# Trials of a nanobody against a winged helix-turn-helix protein

The target is a winged helix-turn-helix domain-containing protein from Coriobacteriales, possibly just one domain of it.

Target sequence: MRAHLARSERSSERAVVGFSCGTSIDFGAREARVNGRPVELARKDFDIVALLAKRPGQVFDRAMVHDLAWDEPGDPSVVTEHIRRIRRAFAQAGCETDPIATQWGVGYSWRA

Starting nanobody, numbered sequentially rather than by an antibody scheme: EVQLVESGGGLVQAGGSLRLSCVASGITFGDYPVAWYRQPPGNERDWVATIYKDRTLYADSVKGRFTVSRDNAKNTLYLQMNSLEPEDTATYYCWDFKYDIWGQGTLVTVSS

A model of the two together, with the target as the first chain:
Amino acid sequence: MRAHLARSERSSERAVVGFSCGTSIDFGAREARVNGRPVELARKDFDIVALLAKRPGQVFDRAMVHDLAWDEPGDPSVVTEHIRRIRRAFAQAGCETDPIATQWGVGYSWRA
Amino acid sequence: EVQLVESGGGLVQAGGSLRLSCVASGITFGDYPVAWYRQPPGNERDWVATIYKDRTLYADSVKGRFTVSRDNAKNTLYLQMNSLEPEDTATYYCWDFKYDIWGQGTLVTVSS
Repeated sequence: MRAHLARSERSSERAVVGFSCGTSIDFGAREARVNGRPVELARKDFDIVALLAKRPGQVFDRAMVHDLAWDEPGDPSVVTEHIRRIRRAFAQAGCETDPIATQWGVGYSWRA
Repeated sequence: EVQLVESGGGLVQAGGSLRLSCVASGITFGDYPVAWYRQPPGNERDWVATIYKDRTLYADSVKGRFTVSRDNAKNTLYLQMNSLEPEDTATYYCWDFKYDIWGQGTLVTVSS
């Protein structure tokens, strides 16, 4: 029996995924919206959103976020400021619920 | 071809222990995250634990009771489950981040 091979065996997944706060993420268009309203995200901030939202609830520590969202070595401490910017962007778009949960002492996860 | 195969599920009394295995073929578990998820009956698939390099991460609901590990020589991911509770009843899935593939799952039933 074959395991699930690549994402194509789960092809019923949509390019646009909805979340709490009326949030939708279009991974192909690289857009996030809150109740239809665009969330203003810099390129790297969207990369982090896409990473976390791929598997809501999964915790990624700062080193994992950096390793998986950046193509080159760097200081994982920069992730903290990017998370802060993402939270601000969603709040400015009208989502008063924080889209990212901090697991204290561990890392970050996306709230479904 | 690429496969993940979970095994070790079964029926166990509350308070008991069980060890799950996930054997990969066609790929080698490497420097990307590999994880356990579970899907309780009638519910969504929830994250349980991740191993990434020398780091392990756990969902709060299993912390202290479950241990994720791997054996690189056997290309196998493990989940040691102790102090099992009826709420741990679910189909348990192995997931590989790099290839975004799942196994077929192994059923764990915890009776009171």

Every structure and binding outcome here is a computational prediction, not a measurement.

## Trial 1: D31G+Y99P

Problem: Before I order D31G+Y99P, is it predicted to hurt binding?

Solution: No, it is predicted to help, and this variant becomes the parent. Neither position 31 in CDR1 nor 99 in CDR3 holds a lasting contact with the target, before or after. The pose shifts, so altered loop shape may be responsible, but neither change can be credited alone.

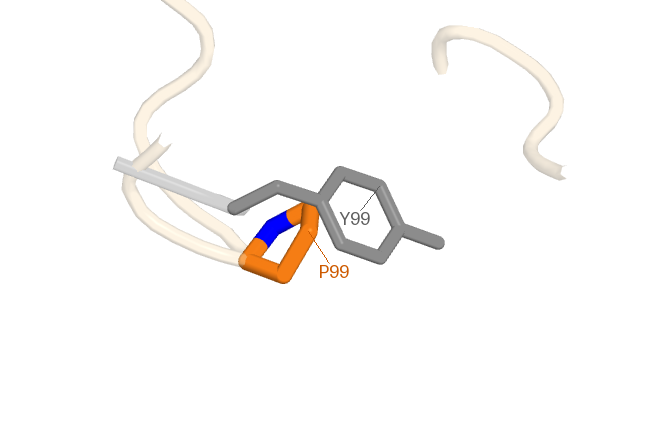
Y99P, with the old side chain gray and the new one orange; target residues, blue in close-ups, are too distant to appear. Only one of the repeated predictions is pictured each time, with dashes for its possible hydrogen bonds; the text counts only contacts that most of the models share.

## Trial 2: F29L

Problem: What does F29L do to predicted affinity?

Solution: It leaves it about the same, and the parent stays. Neither phenylalanine nor the smaller leucine at this CDR1 position engages the target consistently.

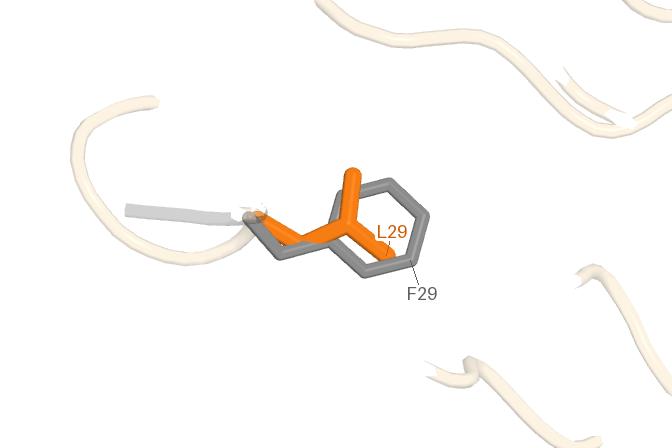
F29L, with the old binder laid onto the new pose and no target residue near enough to draw.

## Trial 3: T50L+D100Q

Problem: Is T50L+D100Q likely to gain or lose affinity?

Solution: It is predicted to lose a great deal. In the parent, T50 in CDR2 grazes target Q58 and M64, while D100 in CDR3 forms a salt bridge with target R55. The variant adds bulk at one position and removes the charge at the other. It has no reliable pose, so its contacts cannot be read.

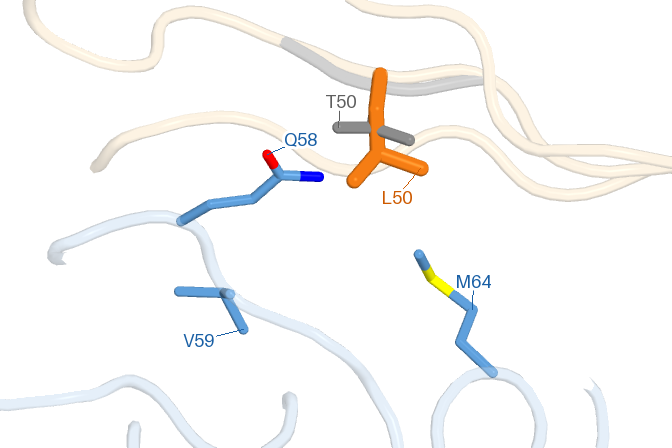
T50L laid onto the earlier pose, beside target Q58, V59 and M64.

## Trial 4: D100Q

Problem: Would I regret ordering D100Q?

Solution: Probably; predicted binding gets much worse. Neutral glutamine gives up the salt bridge with target R55 and only brushes target K54. The pose shifts, and the binder's F97 trades target L68 for F60. The charge pair appears to anchor CDR3, and this change could by itself account for the previous trial's loss.

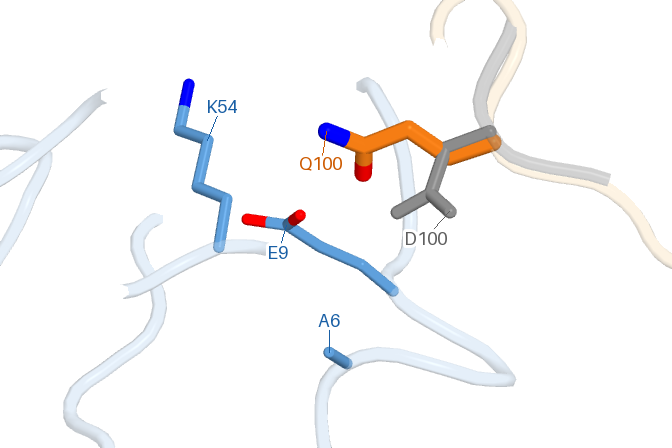
D100Q near target A6, E9 and K54, with the old binder laid onto the new pose.

## Trial 5: P33S+Y52R

Problem: Is P33S+Y52R expected to hurt binding?

Solution: Yes, predicted binding suffers badly. The parent's P33 in CDR1 rests against target M64 and L68, and its Y52 in CDR2 lies against target M64 and D67, hydrogen-bonding to the latter. Serine and arginine probably suit this partly hydrophobic helix face less well, although without a dependable pose the blame cannot be divided.

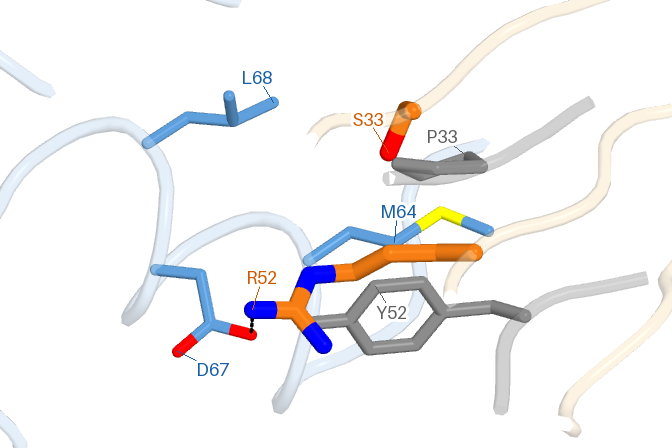
P33S+Y52R with target M64, D67 and L68.

## Trial 6: T50A+F97P

Problem: How does T50A+F97P affect modelled affinity?

Solution: It lowers it sharply. F97 in CDR3 spans two helical leucines of the target, L51 and L68, whereas proline reaches only L68. Alanine loses T50's light touch on target Q58 and M64, and the pose moves. Reduced hydrophobic coverage is a plausible cause, though neither change is tested alone.

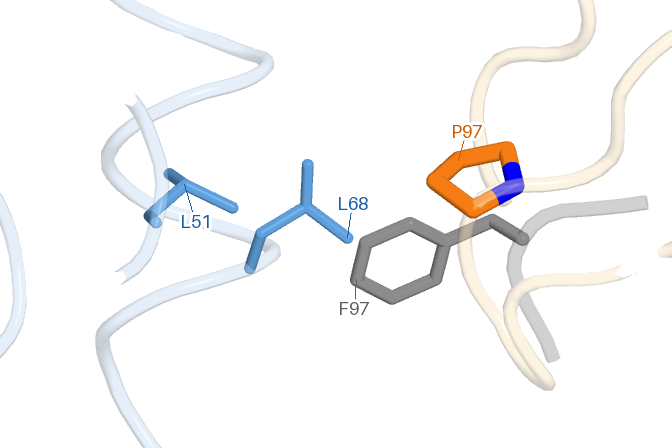
F97P with target L51 and L68.

## Trial 7: Y52F+D100N

Problem: Should Y52F+D100N gain or lose affinity?

Solution: A large loss is predicted. Phenylalanine keeps tyrosine's contacts with target M64 and D67 and adds L68, but lacks the hydroxyl that bonds to D67. Asparagine lies against target R55 and hydrogen-bonds to the backbone of target K54, but cannot form the salt bridge.

In the shifted pose, the binder's W47 trades target Q58 for V106, its L57 reaches D61, and its W95 meets Q58. These new contacts apparently cannot replace the lost polar interactions.

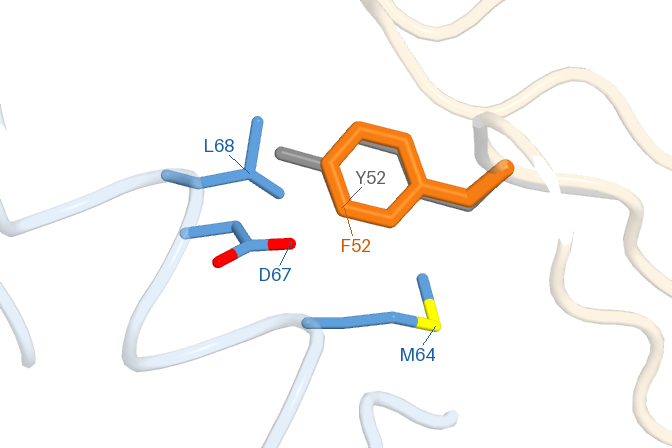
Y52F with target M64, D67 and L68, the old binder laid onto the new pose.

## Trial 8: Y32R+K53R

Problem: Is Y32R+K53R an order I would regret?

Solution: Probably, since modelled binding is far weaker. Arginine at 53 in CDR2 preserves lysine's salt bridge with target D67. At 32 in CDR1, arginine loses the contact that tyrosine makes with target L68. That makes Y32R the likelier cause, as a charged side chain is a poor partner for leucine, but K53R is not cleared.

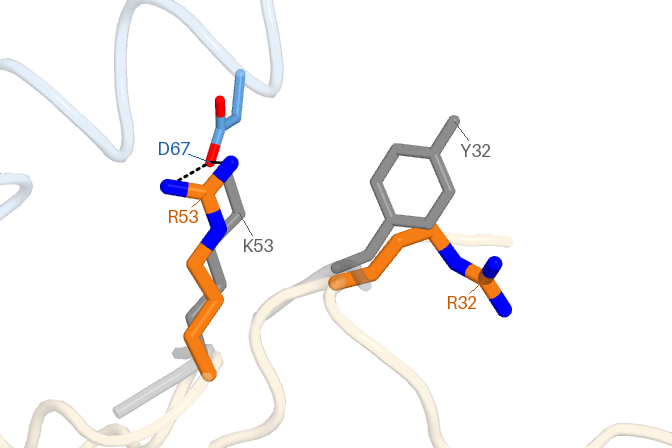
Y32R+K53R with target D67, the old binder laid onto the new pose.

## Trial 9: Y32V+P33I

Problem: Before I order Y32V+P33I, do the predictions say it hurts binding?

Solution: Yes, predicted binding drops steeply. Isoleucine keeps P33's contacts with target M64 and L68 and adds F60, but valine loses Y32's hold on L68. Hydrophobicity alone thus seems insufficient at 32, where the ring's reach may matter. Losing proline's rigidity could also contribute.

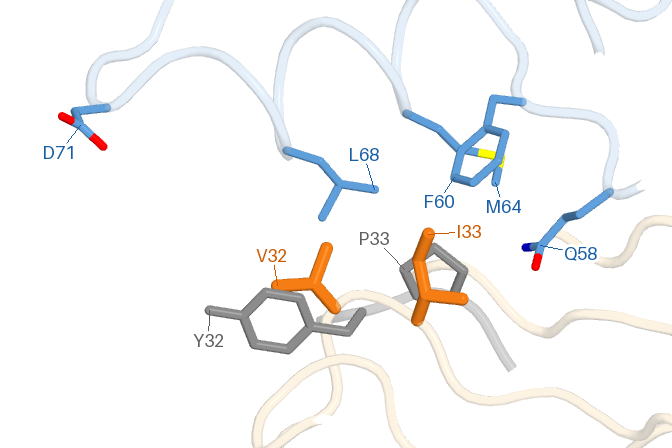
Y32V+P33I with target Q58, F60, M64, L68 and D71.

## Trial 10: Y52G

Problem: What does Y52G do to computed affinity?

Solution: It lowers it greatly. With the side chain gone, the hydrogen bond to target D67 disappears and only a faint contact with target M64 remains. The binder resettles: its Y32 moves from target L68 to D67, its T50 leans on M64, and its K98 bonds to the backbone of D67. This single change suggests that Y52 is a main support of the interface.

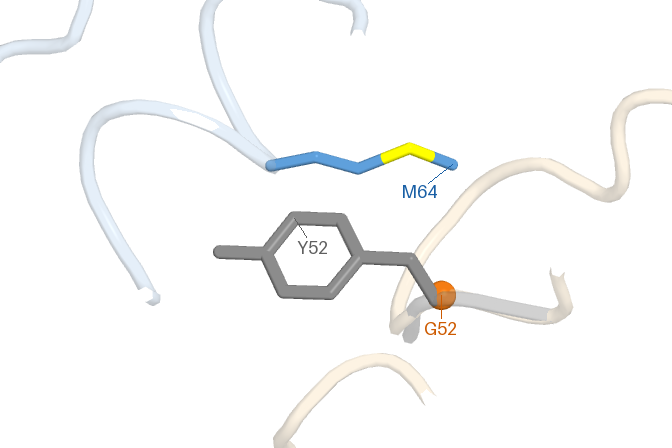
Y52G near target M64, with the old binder laid onto the new pose.

## Trial 11: P33Y+Y52F

Problem: Is P33Y+Y52F more likely to gain or lose affinity?

Solution: It is likely to lose heavily. Tyrosine at 33 retains target M64 and L68, adds F60 and hydrogen-bonds to Q58. Phenylalanine at 52 again picks up target L68 but forfeits the hydrogen bond to D67. The pose shifts and the binder's F97 leaves target L51. The bulkier residue at 33 may displace the binder, or the missing hydroxyl may be the main cost.

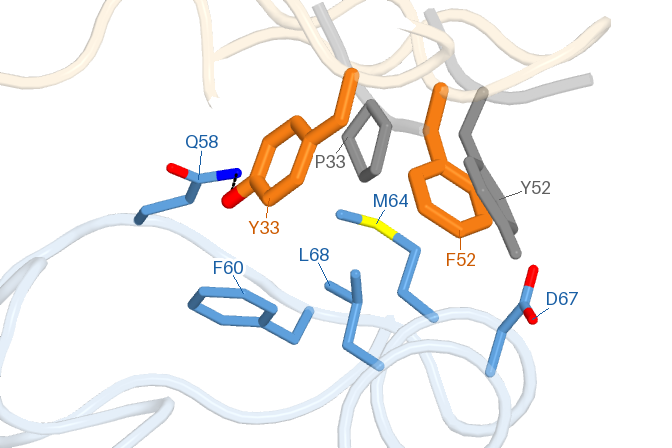
P33Y+Y52F with target Q58, F60, M64, D67 and L68.

## Trial 12: F29L+D54G

Problem: Would I regret ordering F29L+D54G?

Solution: No, predicted binding improves, and this becomes the parent. Neither position keeps a contact with the target in either design, but the binder's W95 now rests on target Q58. Since F29L alone is about neutral, the gain points to D54G or to the combination. Glycine may ease the CDR2 turn between the binder's K53 and R55, both of which form salt bridges with the target.

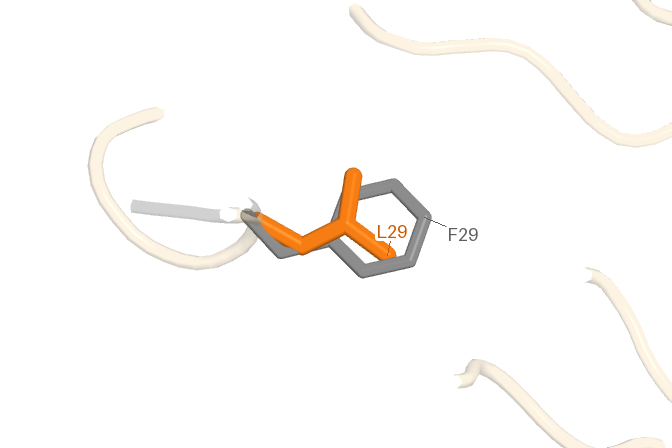
F29L, with the old binder laid onto the new pose and no target residue in drawing range.

## Trial 13: V34N

Problem: Before V34N goes on the order sheet, is it predicted to hurt binding?

Solution: No, it is predicted to help, and it joins the parent. This CDR1 position follows the binder's Y32 and P33, but neither valine nor asparagine engages the target persistently. The contacts do not explain the gain.

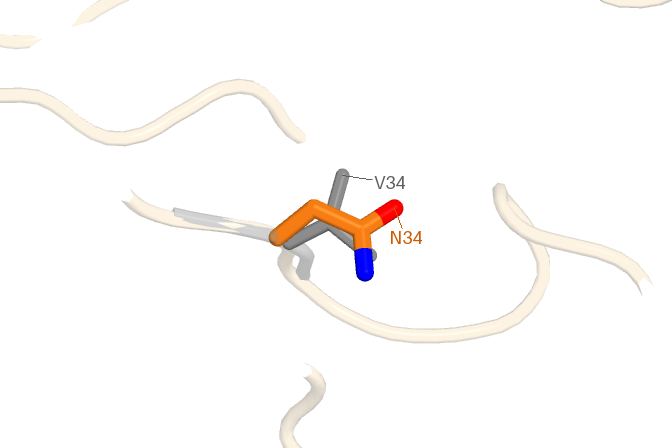
V34N, with no target residue close enough to show.

## Trial 14: L57F+F97P

Problem: What happens to predicted affinity with L57F+F97P?

Solution: It falls. The parent's L57 in CDR2 nestles against target V59, F60 and M64. In a shifted pose, phenylalanine keeps M64 but trades the other two for D61 and V106. Proline at 97 again holds target L68 and misses L51. Either loss of hydrophobic fit could be responsible.

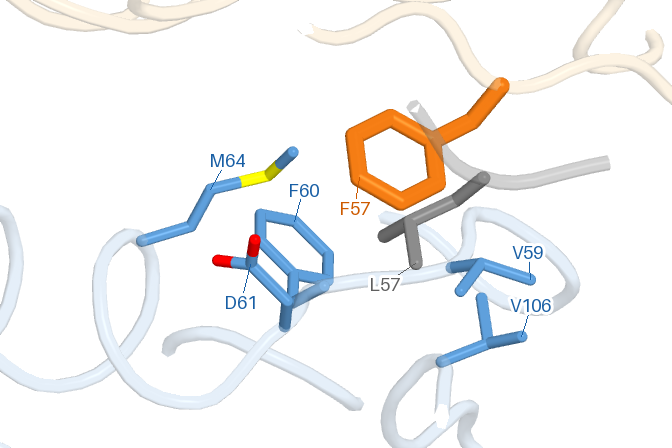
L57F with target V59, F60, D61, M64 and V106.

## Trial 15: T50Q+D100Q

Problem: Is T50Q+D100Q likely to gain or lose affinity?

Solution: It is likely to lose affinity. In this parent, T50 hydrogen-bonds to target Q58 and lies against M64. Glutamine keeps both contacts and adds a bond to the backbone of target V59. Q100, however, only skims target S12 and R55, so the missing salt bridge is the probable cause. The drop is milder than for D100Q alone, but the parents differ, so T50Q cannot be credited.

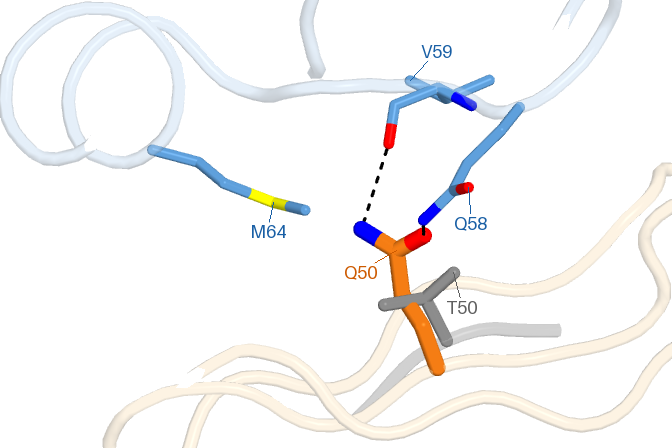
T50Q with target Q58, V59 and M64.

## Trial 16: F97I+D100N

Problem: Is F97I+D100N something I would regret ordering?

Solution: Probably; computed binding gets far worse. Isoleucine only grazes target L51, R55, F60 and L68, where phenylalanine sits firmly on the two leucines. Asparagine replaces the salt bridge to target R55 with a hydrogen bond, and the pose shifts. Both CDR3 contacts seem weakened, though their shares of the loss are unknown.

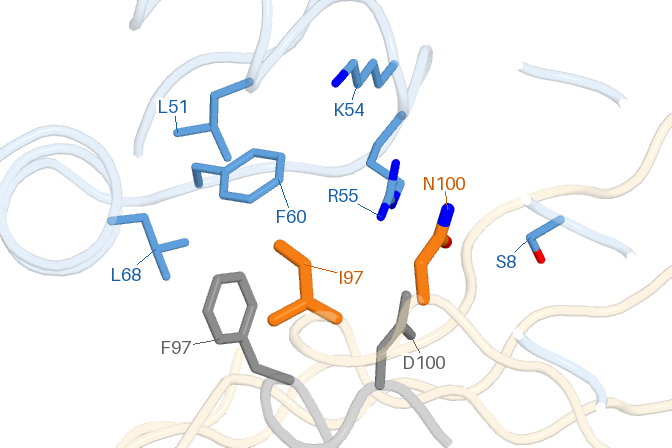
F97I+D100N with target S8, L51, K54, R55, F60 and L68.

## Trial 17: R55T

Problem: Is the binder change R55T expected to hurt binding?

Solution: No, it is predicted to be essentially neutral, and the parent stays. The binder's R55 in CDR2 forms a salt bridge with target D61, which threonine hardly reaches. This charge pair therefore appears dispensable, unlike the one made by the binder's D100.

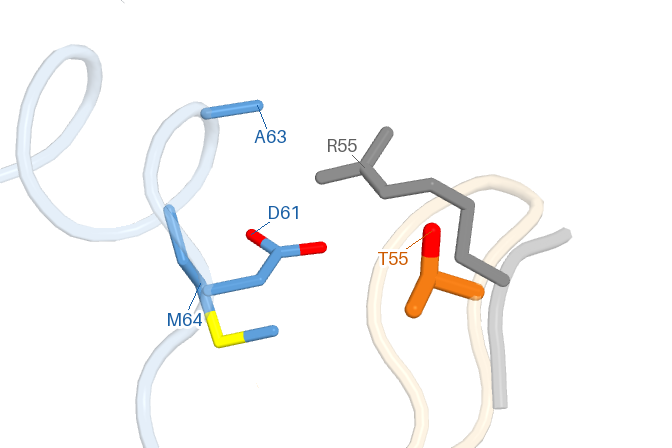
Binder R55T with target D61, A63 and M64.

## The best design

The best design carries F29L+D31G+V34N+D54G+Y99P. Its modelled interface is confident and its predicted binding is far better than at the start, although none of these five residues holds a lasting contact with the target.

Final sequence: EVQLVESGGGLVQAGGSLRLSCVASGITLGGYPNAWYRQPPGNERDWVATIYKGRTLYADSVKGRFTVSRDNAKNTLYLQMNSLEPEDTATYYCWDFKPDIWGQGTLVTVSS

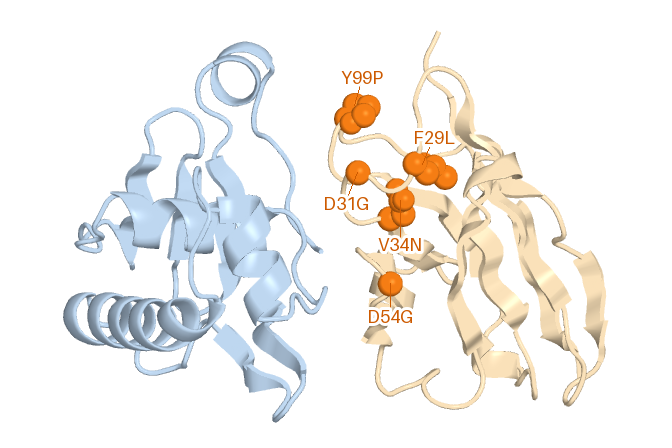
The final complex, with the target pale blue, the binder pale orange and the changed side chains as orange spheres.

## What this target wants

The predictions favor an acidic side chain at binder position 100, paired with target R55, and a tyrosine at 52 that covers target M64 and hydrogen-bonds to D67. Single changes support both.

On weaker evidence from paired changes, they favor aromatic rings at binder positions 32 and 97 against target L68, with F97 also reaching L51. They likewise favor a compact proline at 33 against target M64 and L68, and leucine at 57 against target V59, F60 and M64. The binder's K53 pairs with target D67, while its Y37, W47, T50 and W95 surround target Q58, but the individual worth of these contacts is untested.

The predictions argue against neutral amides at binder position 100, removing the hydroxyl or ring at 52, and replacing the rings at 32 or 97. Extra contacts do not appear to repay such losses. The salt bridge to target D61 looks optional, and the predicted gains come from loop positions beside the contact residues, with the contact residues themselves left intact.